Scientist: The target is an Acinetobacter NIPSNAP family protein: MIYQLRIYTLKSKEAAQTYLKIWEKHVESLSKFNIKTHAVYLDQATECQVIALVSYEDRSDPNEVTKQYMNSSEFHKDMKGFDFSNFINVEEKILIESSFKLSN

The starting nanobody, numbered sequentially, is: EVQLVESGGGLVQAGGSLRLSCAASGFTLSGNLKYWYRQAPGKEREWVAAIVDDGYPEYADSVKGRFTISRDNSKNTVYLQMNSLKPEDTAVYYCNVVKILPGLKWEQYWGQGTQVTVSS

Every structure and effect here is predicted, and none is measured.

What happens if we swap the binder's proline 102 to serine, tryptophan 106 to phenylalanine and glutamine 108 to serine?

Colleague: That mutant ranks worse. In CDR3, the smaller ring at 106 keeps the target's Phe84 and Phe87 but loses Val90. Ser108 gives up glutamine's contact with target Phe84 and hydrogen bond to Ser85. The starting design remains our template.

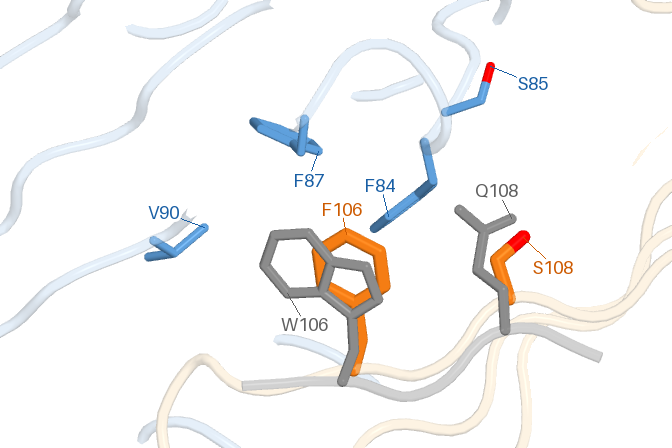
Tryptophan 106 to phenylalanine and glutamine 108 to serine near target Phe84, Ser85, Phe87 and Val90, with old side chains gray, new ones orange and target residues blue. The close-ups each come from a single predicted structure, whose polar contacts are dashed; the text goes by what most predictions agree on, which may be fewer bonds.

Scientist: And tyrosine 56 to serine with isoleucine 100 to leucine?

Colleague: The pair is predicted to be beneficial and becomes the template. Ser56 in CDR2 drops tyrosine's contacts with target Ser73 and Lys77, while Leu100 stays against Met70. Binder Leu33 now reaches Met70 too, and binder Val52 meets target Asn71. The fit may be snugger, but neither swap can take sole credit.

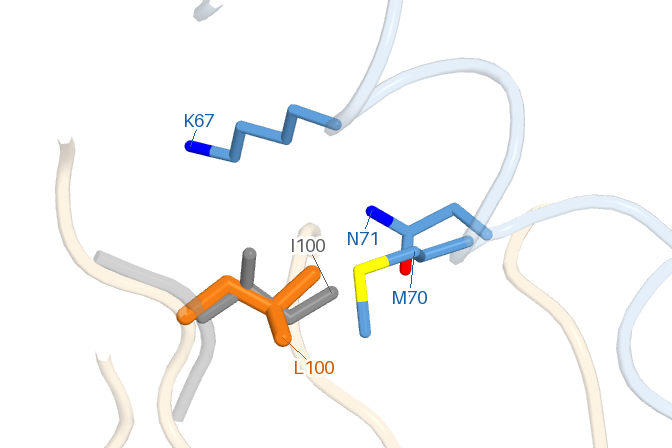
Isoleucine 100 to leucine beside target Lys67, Met70 and Asn71.

Scientist: What about tyrosine 35 to leucine and glycine 103 to serine?

Colleague: They are expected to reduce affinity sharply. Leu35 loses the tyrosine's contact with target His76. Ser103 keeps the backbone hydrogen bond to target Asn63 and adds one to Glu92, evidently without rescuing the mutant.

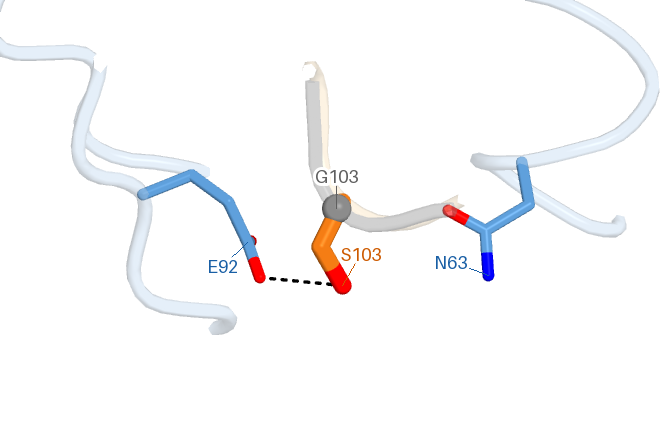
Glycine 103 to serine with target Asn63 and Glu92.

Scientist: Aspartate 53 to tyrosine, valine 98 to tyrosine and tryptophan 106 to asparagine?

Colleague: It is a much poorer predicted binder, with no reliable placement on the target. Binder Val98 and Trp106 both lay against target Phe84, so crowding from tyrosine or the loss of the large ring could be responsible.

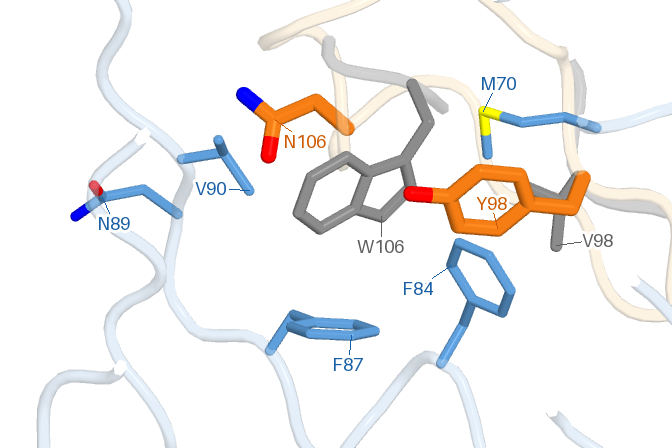
Tryptophan 106 to asparagine and valine 98 to tyrosine, overlaid on the earlier pose, near target Met70, Phe84, Phe87 and Val90.

Scientist: How do glycine 31 to alanine, leucine 33 to phenylalanine and leucine 100 to aspartate fare?

Colleague: Far worse in the ranking. In CDR1, Ala31 loses the backbone hydrogen bond to target Asn71, and Phe33 keeps His76 and Phe84 but not Met70. Asp100 still touches that methionine, though a charge probably suits its greasy side chain poorly.

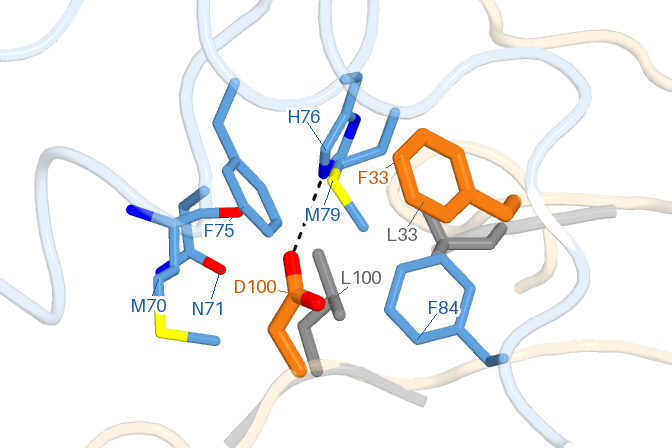
Leucine 33 to phenylalanine and leucine 100 to aspartate near target Met70, His76 and Phe84, with the old binder overlaid on the new pose.

Scientist: Take leucine 104 to proline with tryptophan 106 to phenylalanine.

Colleague: That is predicted to be deleterious. Pro104 retains target Arg6, Val90 and Glu92, while Phe106 loses Asn89. Binder Lys105 no longer hydrogen bonds to the backbone of target Val90, perhaps because proline reshapes the loop.

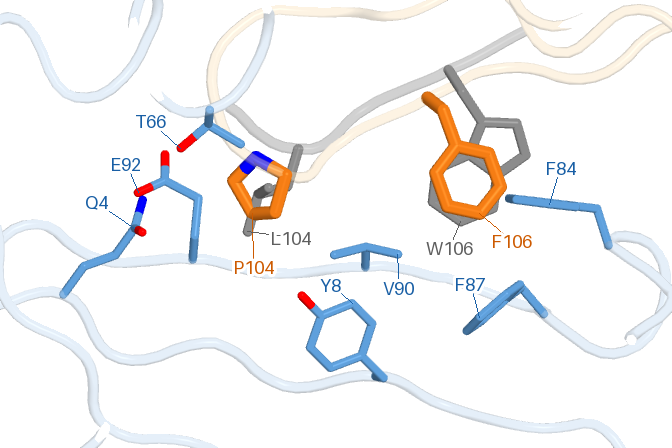
Leucine 104 to proline and tryptophan 106 to phenylalanine near target Phe84, Phe87, Val90 and Glu92.

Scientist: And leucine 33 to alanine, valine 52 to tyrosine and proline 102 to leucine?

Colleague: This one ranks below the template. Leucine at 33 spanned target Met70, His76 and Phe84, whereas alanine just grazes His76. Tyr52 gains a hydrogen bond to the His76 backbone but leaves Asn71 and Ser72, and Leu102 only skims the target.

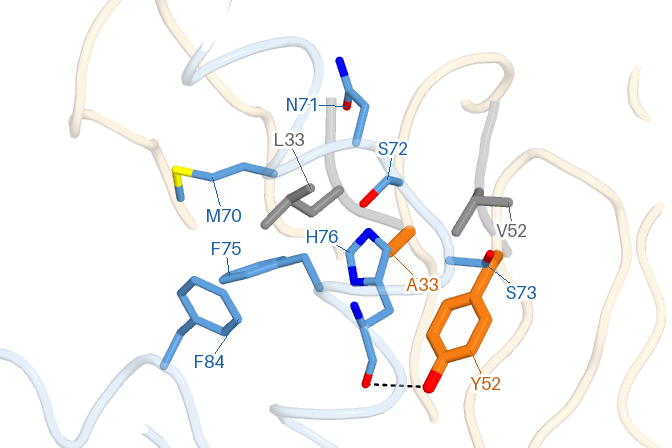
Valine 52 to tyrosine and leucine 33 to alanine near target Met70, Asn71, His76 and Phe84.

Scientist: What of glutamate 58 to aspartate with leucine 100 to isoleucine?

Colleague: It is a poorer predicted binder. Asp58 trades contact with target Lys77 for a hydrogen bond to His76 and a salt bridge with Lys80, and Ile100 stays on Met70. However, binder Leu33 loses Met70 and His76, and binder Gly31 its bond to Asn71. Restoring isoleucine may be the cost, though that is not isolated.

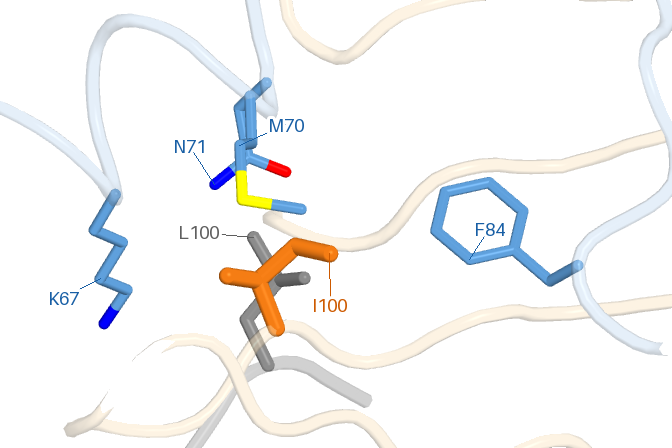
Leucine 100 to isoleucine near target Lys67, Met70, Asn71 and Phe84.

Scientist: Glycine 31 to leucine and valine 52 to leucine?

Colleague: Predicted affinity falls steeply. Leu31 loses the backbone bond to target Asn71, while Leu52 leaves Asn71 but keeps Ser72 and His76. Glycine may allow a backbone shape that larger residues resist.

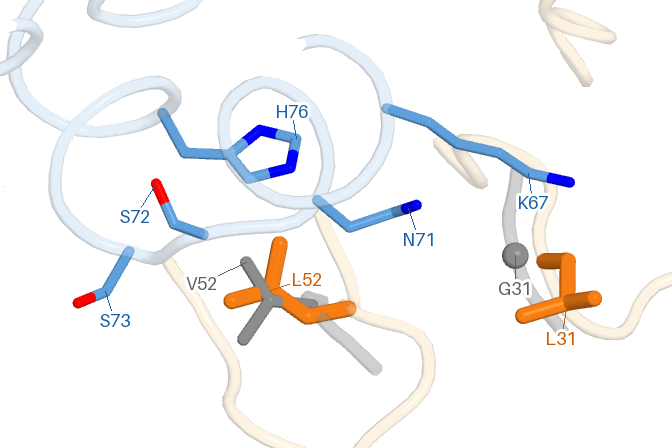
Valine 52 to leucine and glycine 31 to leucine near target Asn71, Ser72 and His76.

Scientist: Suppose we swap leucine 33 to phenylalanine, aspartate 53 to serine and lysine 105 to arginine.

Colleague: The combination is predicted to be strongly deleterious. Phe33 shifts toward target Phe75, abandoning Met70 and Phe84. Arg105 loses the bond to target Val90's backbone, and Ser53, like the aspartate, makes only marginal contact.

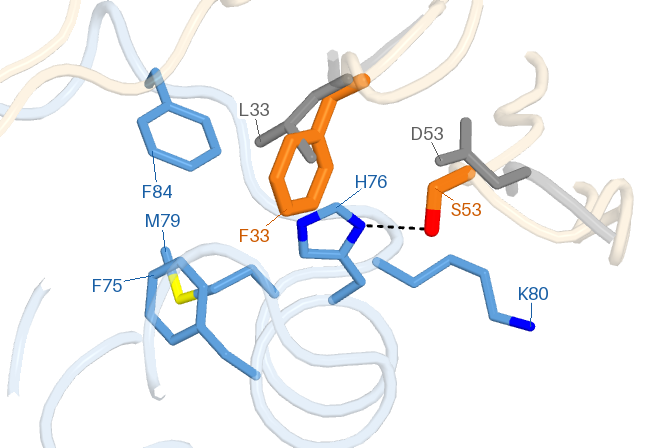
Leucine 33 to phenylalanine and aspartate 53 to serine near target Phe75, His76 and Phe84, with the old binder overlaid on the new pose.

Scientist: How about aspartate 53 to asparagine, leucine 100 to arginine and glycine 103 to valine?

Colleague: It ranks far worse, and the model cannot place it with confidence. Arginine would bring positive charge near target Met70 and Lys67, and valine might strain the backbone that bonded to Asn63. Both are guesses.

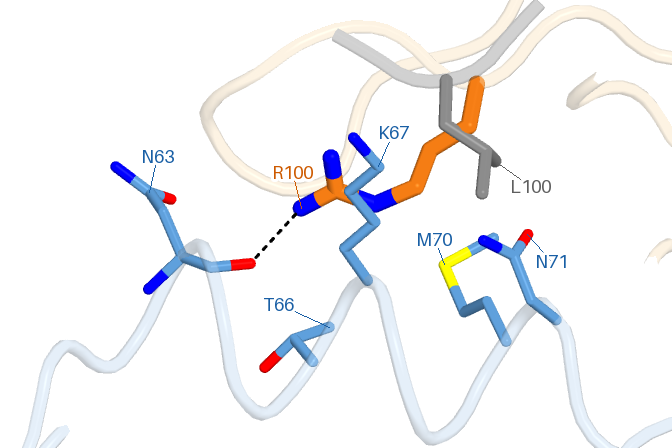
Leucine 100 to arginine near target Asn63, Lys67 and Met70.

Scientist: And lysine 99 to arginine, proline 102 to threonine and glutamine 108 to serine?

Colleague: Those are expected to reduce affinity. Neither residue at 99 engages the target steadily, and Thr102 settles against target Asn63. Ser108 again loses target Phe84 and Ser85, suggesting that glutamine's reach matters.

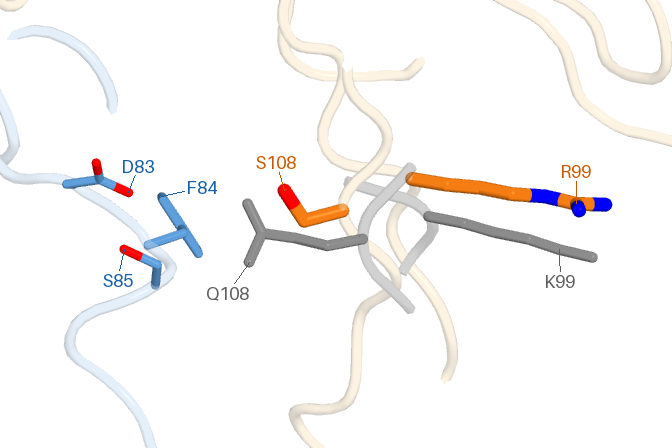
Glutamine 108 to serine and lysine 99 to arginine, shown with target Asp83, Phe84 and Ser85.

Scientist: What do asparagine 32 to threonine, aspartate 53 to threonine and tryptophan 106 to isoleucine give?

Colleague: A far poorer predicted binder. Thr32 loses a faint contact with target Asn71, while Thr53 hydrogen bonds to that residue's backbone. Ile106 touches target Met70 and Phe84 but relinquishes Phe87, Asn89 and Val90, so being hydrophobic may not suffice without tryptophan's breadth.

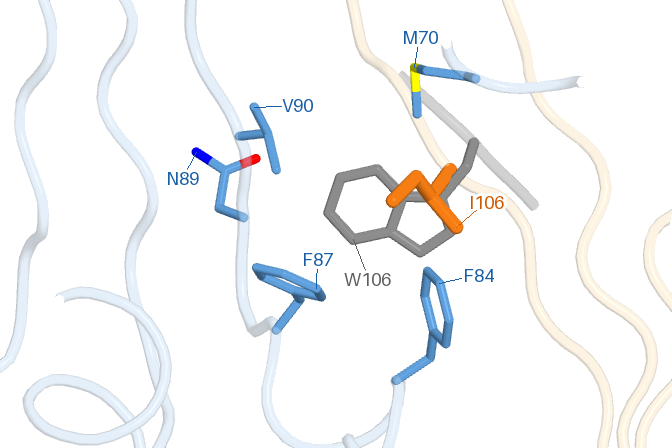
Tryptophan 106 to isoleucine near target Met70, Phe84, Phe87, Asn89 and Val90.

Scientist: Leucine 29 to isoleucine, leucine 33 to proline and glutamine 108 to aspartate?

Colleague: The mutant ranks much worse. Position 29 has no stable contact either way. Pro33 retains only target His76, and Asp108 merely brushes Ser85, so both positions let go of target Phe84.

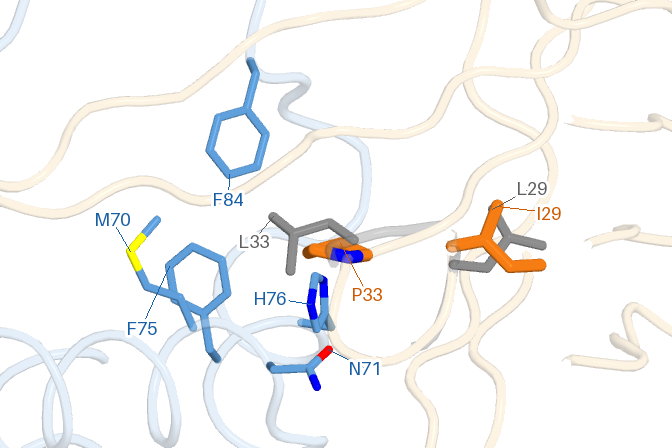
Leucine 33 to proline and leucine 29 to isoleucine, shown with target Met70, His76 and Phe84.

Scientist: Consider leucine 33 to histidine with lysine 105 to tryptophan.

Colleague: A large drop in affinity is expected. His33 exchanges leucine's nonpolar contacts for a hydrogen bond to the backbone of target Met70. Trp105 loses the bond to target Val90 and hardly engages the surface.

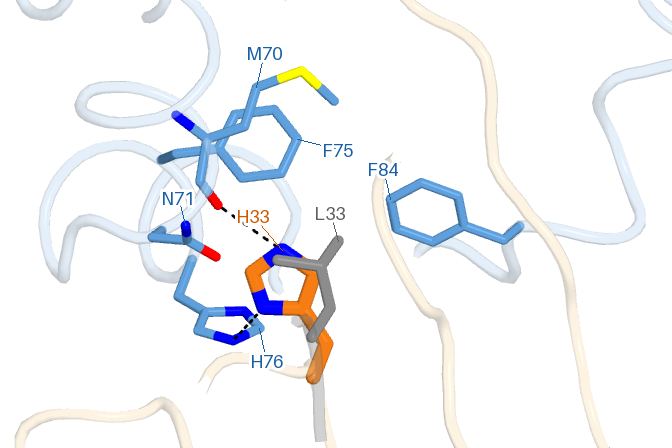
Leucine 33 to histidine near target Met70, His76 and Phe84.

Scientist: And leucine 33 to tyrosine with aspartate 53 to isoleucine?

Colleague: They are predicted to be highly deleterious. Tyr33 bonds to target Met70's backbone and touches Phe75 and His76, but loses Phe84. Ile53 rests against target Asn71, which binder Gly31 and Val52 both leave. A ring at 33 may displace its neighbors.

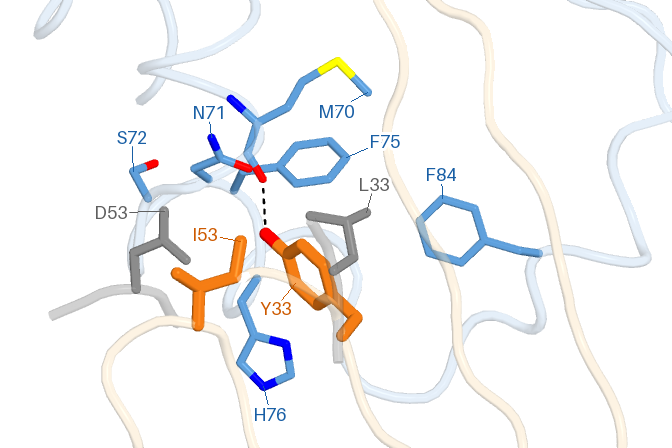
Leucine 33 to tyrosine and aspartate 53 to isoleucine near target Met70, Asn71, Phe75, His76 and Phe84.

Scientist: What about alanine 50 to histidine and tryptophan 106 to threonine?

Colleague: That lands far below the template. His50 turns a glancing contact with target His76 into a hydrogen bond, but Thr106 loses all of tryptophan's contacts. Uncovering that hydrophobic patch probably outweighs the polar gain.

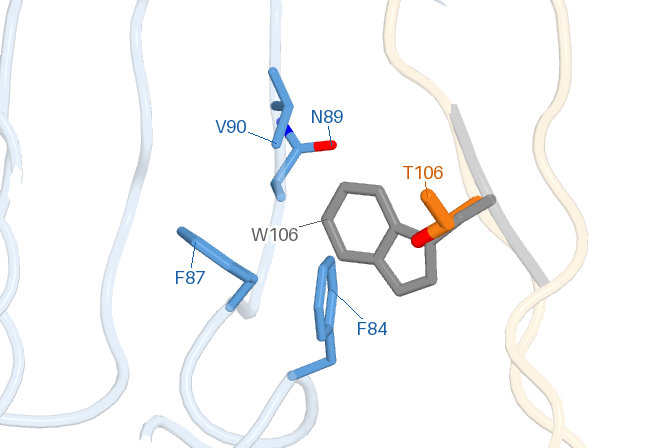
Tryptophan 106 to threonine near target Phe84, Phe87, Asn89 and Val90.

Scientist: And valine 52 to leucine, glutamate 58 to aspartate and proline 102 to aspartate?

Colleague: Together they are expected to enhance affinity, giving a new template. Leu52 lies against target Ser73 and His76, Asp58 again bonds to His76 and pairs with Lys80, and Asp102 makes fuller contact with Asn63. Binder Asp53 gains a hydrogen bond to target Asn71, and binder Leu100 extends to Lys67 and Asn71. That may offset binder Gly31 losing its bond and Leu33 losing Met70 and His76. Leu52 and Asp58 each appeared in poorer mutants, so their partners seem to matter.

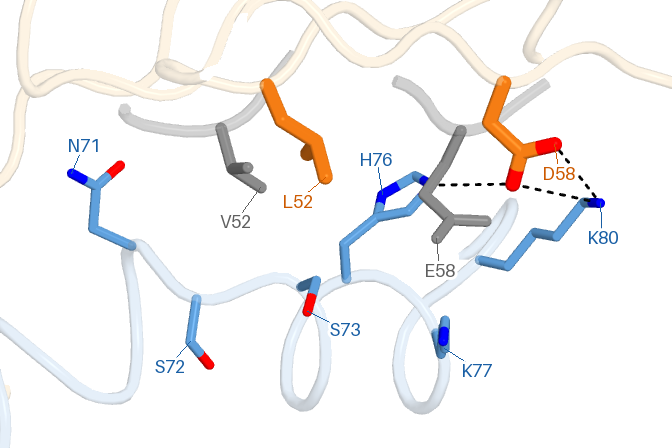
Valine 52 to leucine and glutamate 58 to aspartate near target Ser73, His76, Lys77 and Lys80.

Scientist: Which design is best overall?

Colleague: That one, carrying Leu52, Ser56, Asp58, Leu100 and Asp102. It ranks far better than the start, with a confidently predicted interface: EVQLVESGGGLVQAGGSLRLSCAASGFTLSGNLKYWYRQAPGKEREWVAAILDDGSPDYADSVKGRFTISRDNSKNTVYLQMNSLKPEDTAVYYCNVVKLLDGLKWEQYWGQGTQVTVSS

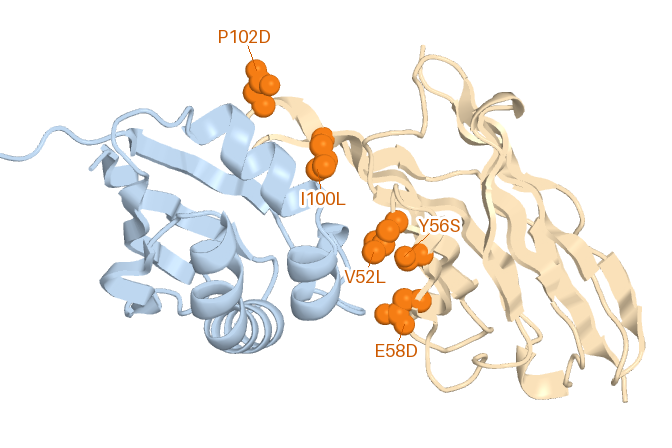
The final complex, with the target pale blue, the binder pale orange and side chains that differ from the start as orange spheres.

Scientist: So what does this target want?

Colleague: The predictions favor hydrophobic cover for target Met70, Phe84, Phe87 and Val90, supplied by the binder's broad Trp106 and aliphatic Leu33, Val98, Leu100 and Leu104. Polar partners surround it: binder Arg45 pairs with target Asp83, Gln108 bonds to Ser85, Asp53 to Asn71 and the Gly103 backbone to Asn63, while Asp58 serves His76 and Lys80.

They disfavor shrinking Trp106 or Gln108, replacing Leu33 or the glycines at 31 and 103, and putting charge at 100. Every swap came in combination, so these preferences are inferences, but an added hydrogen bond seldom seems to repay lost hydrophobic contact.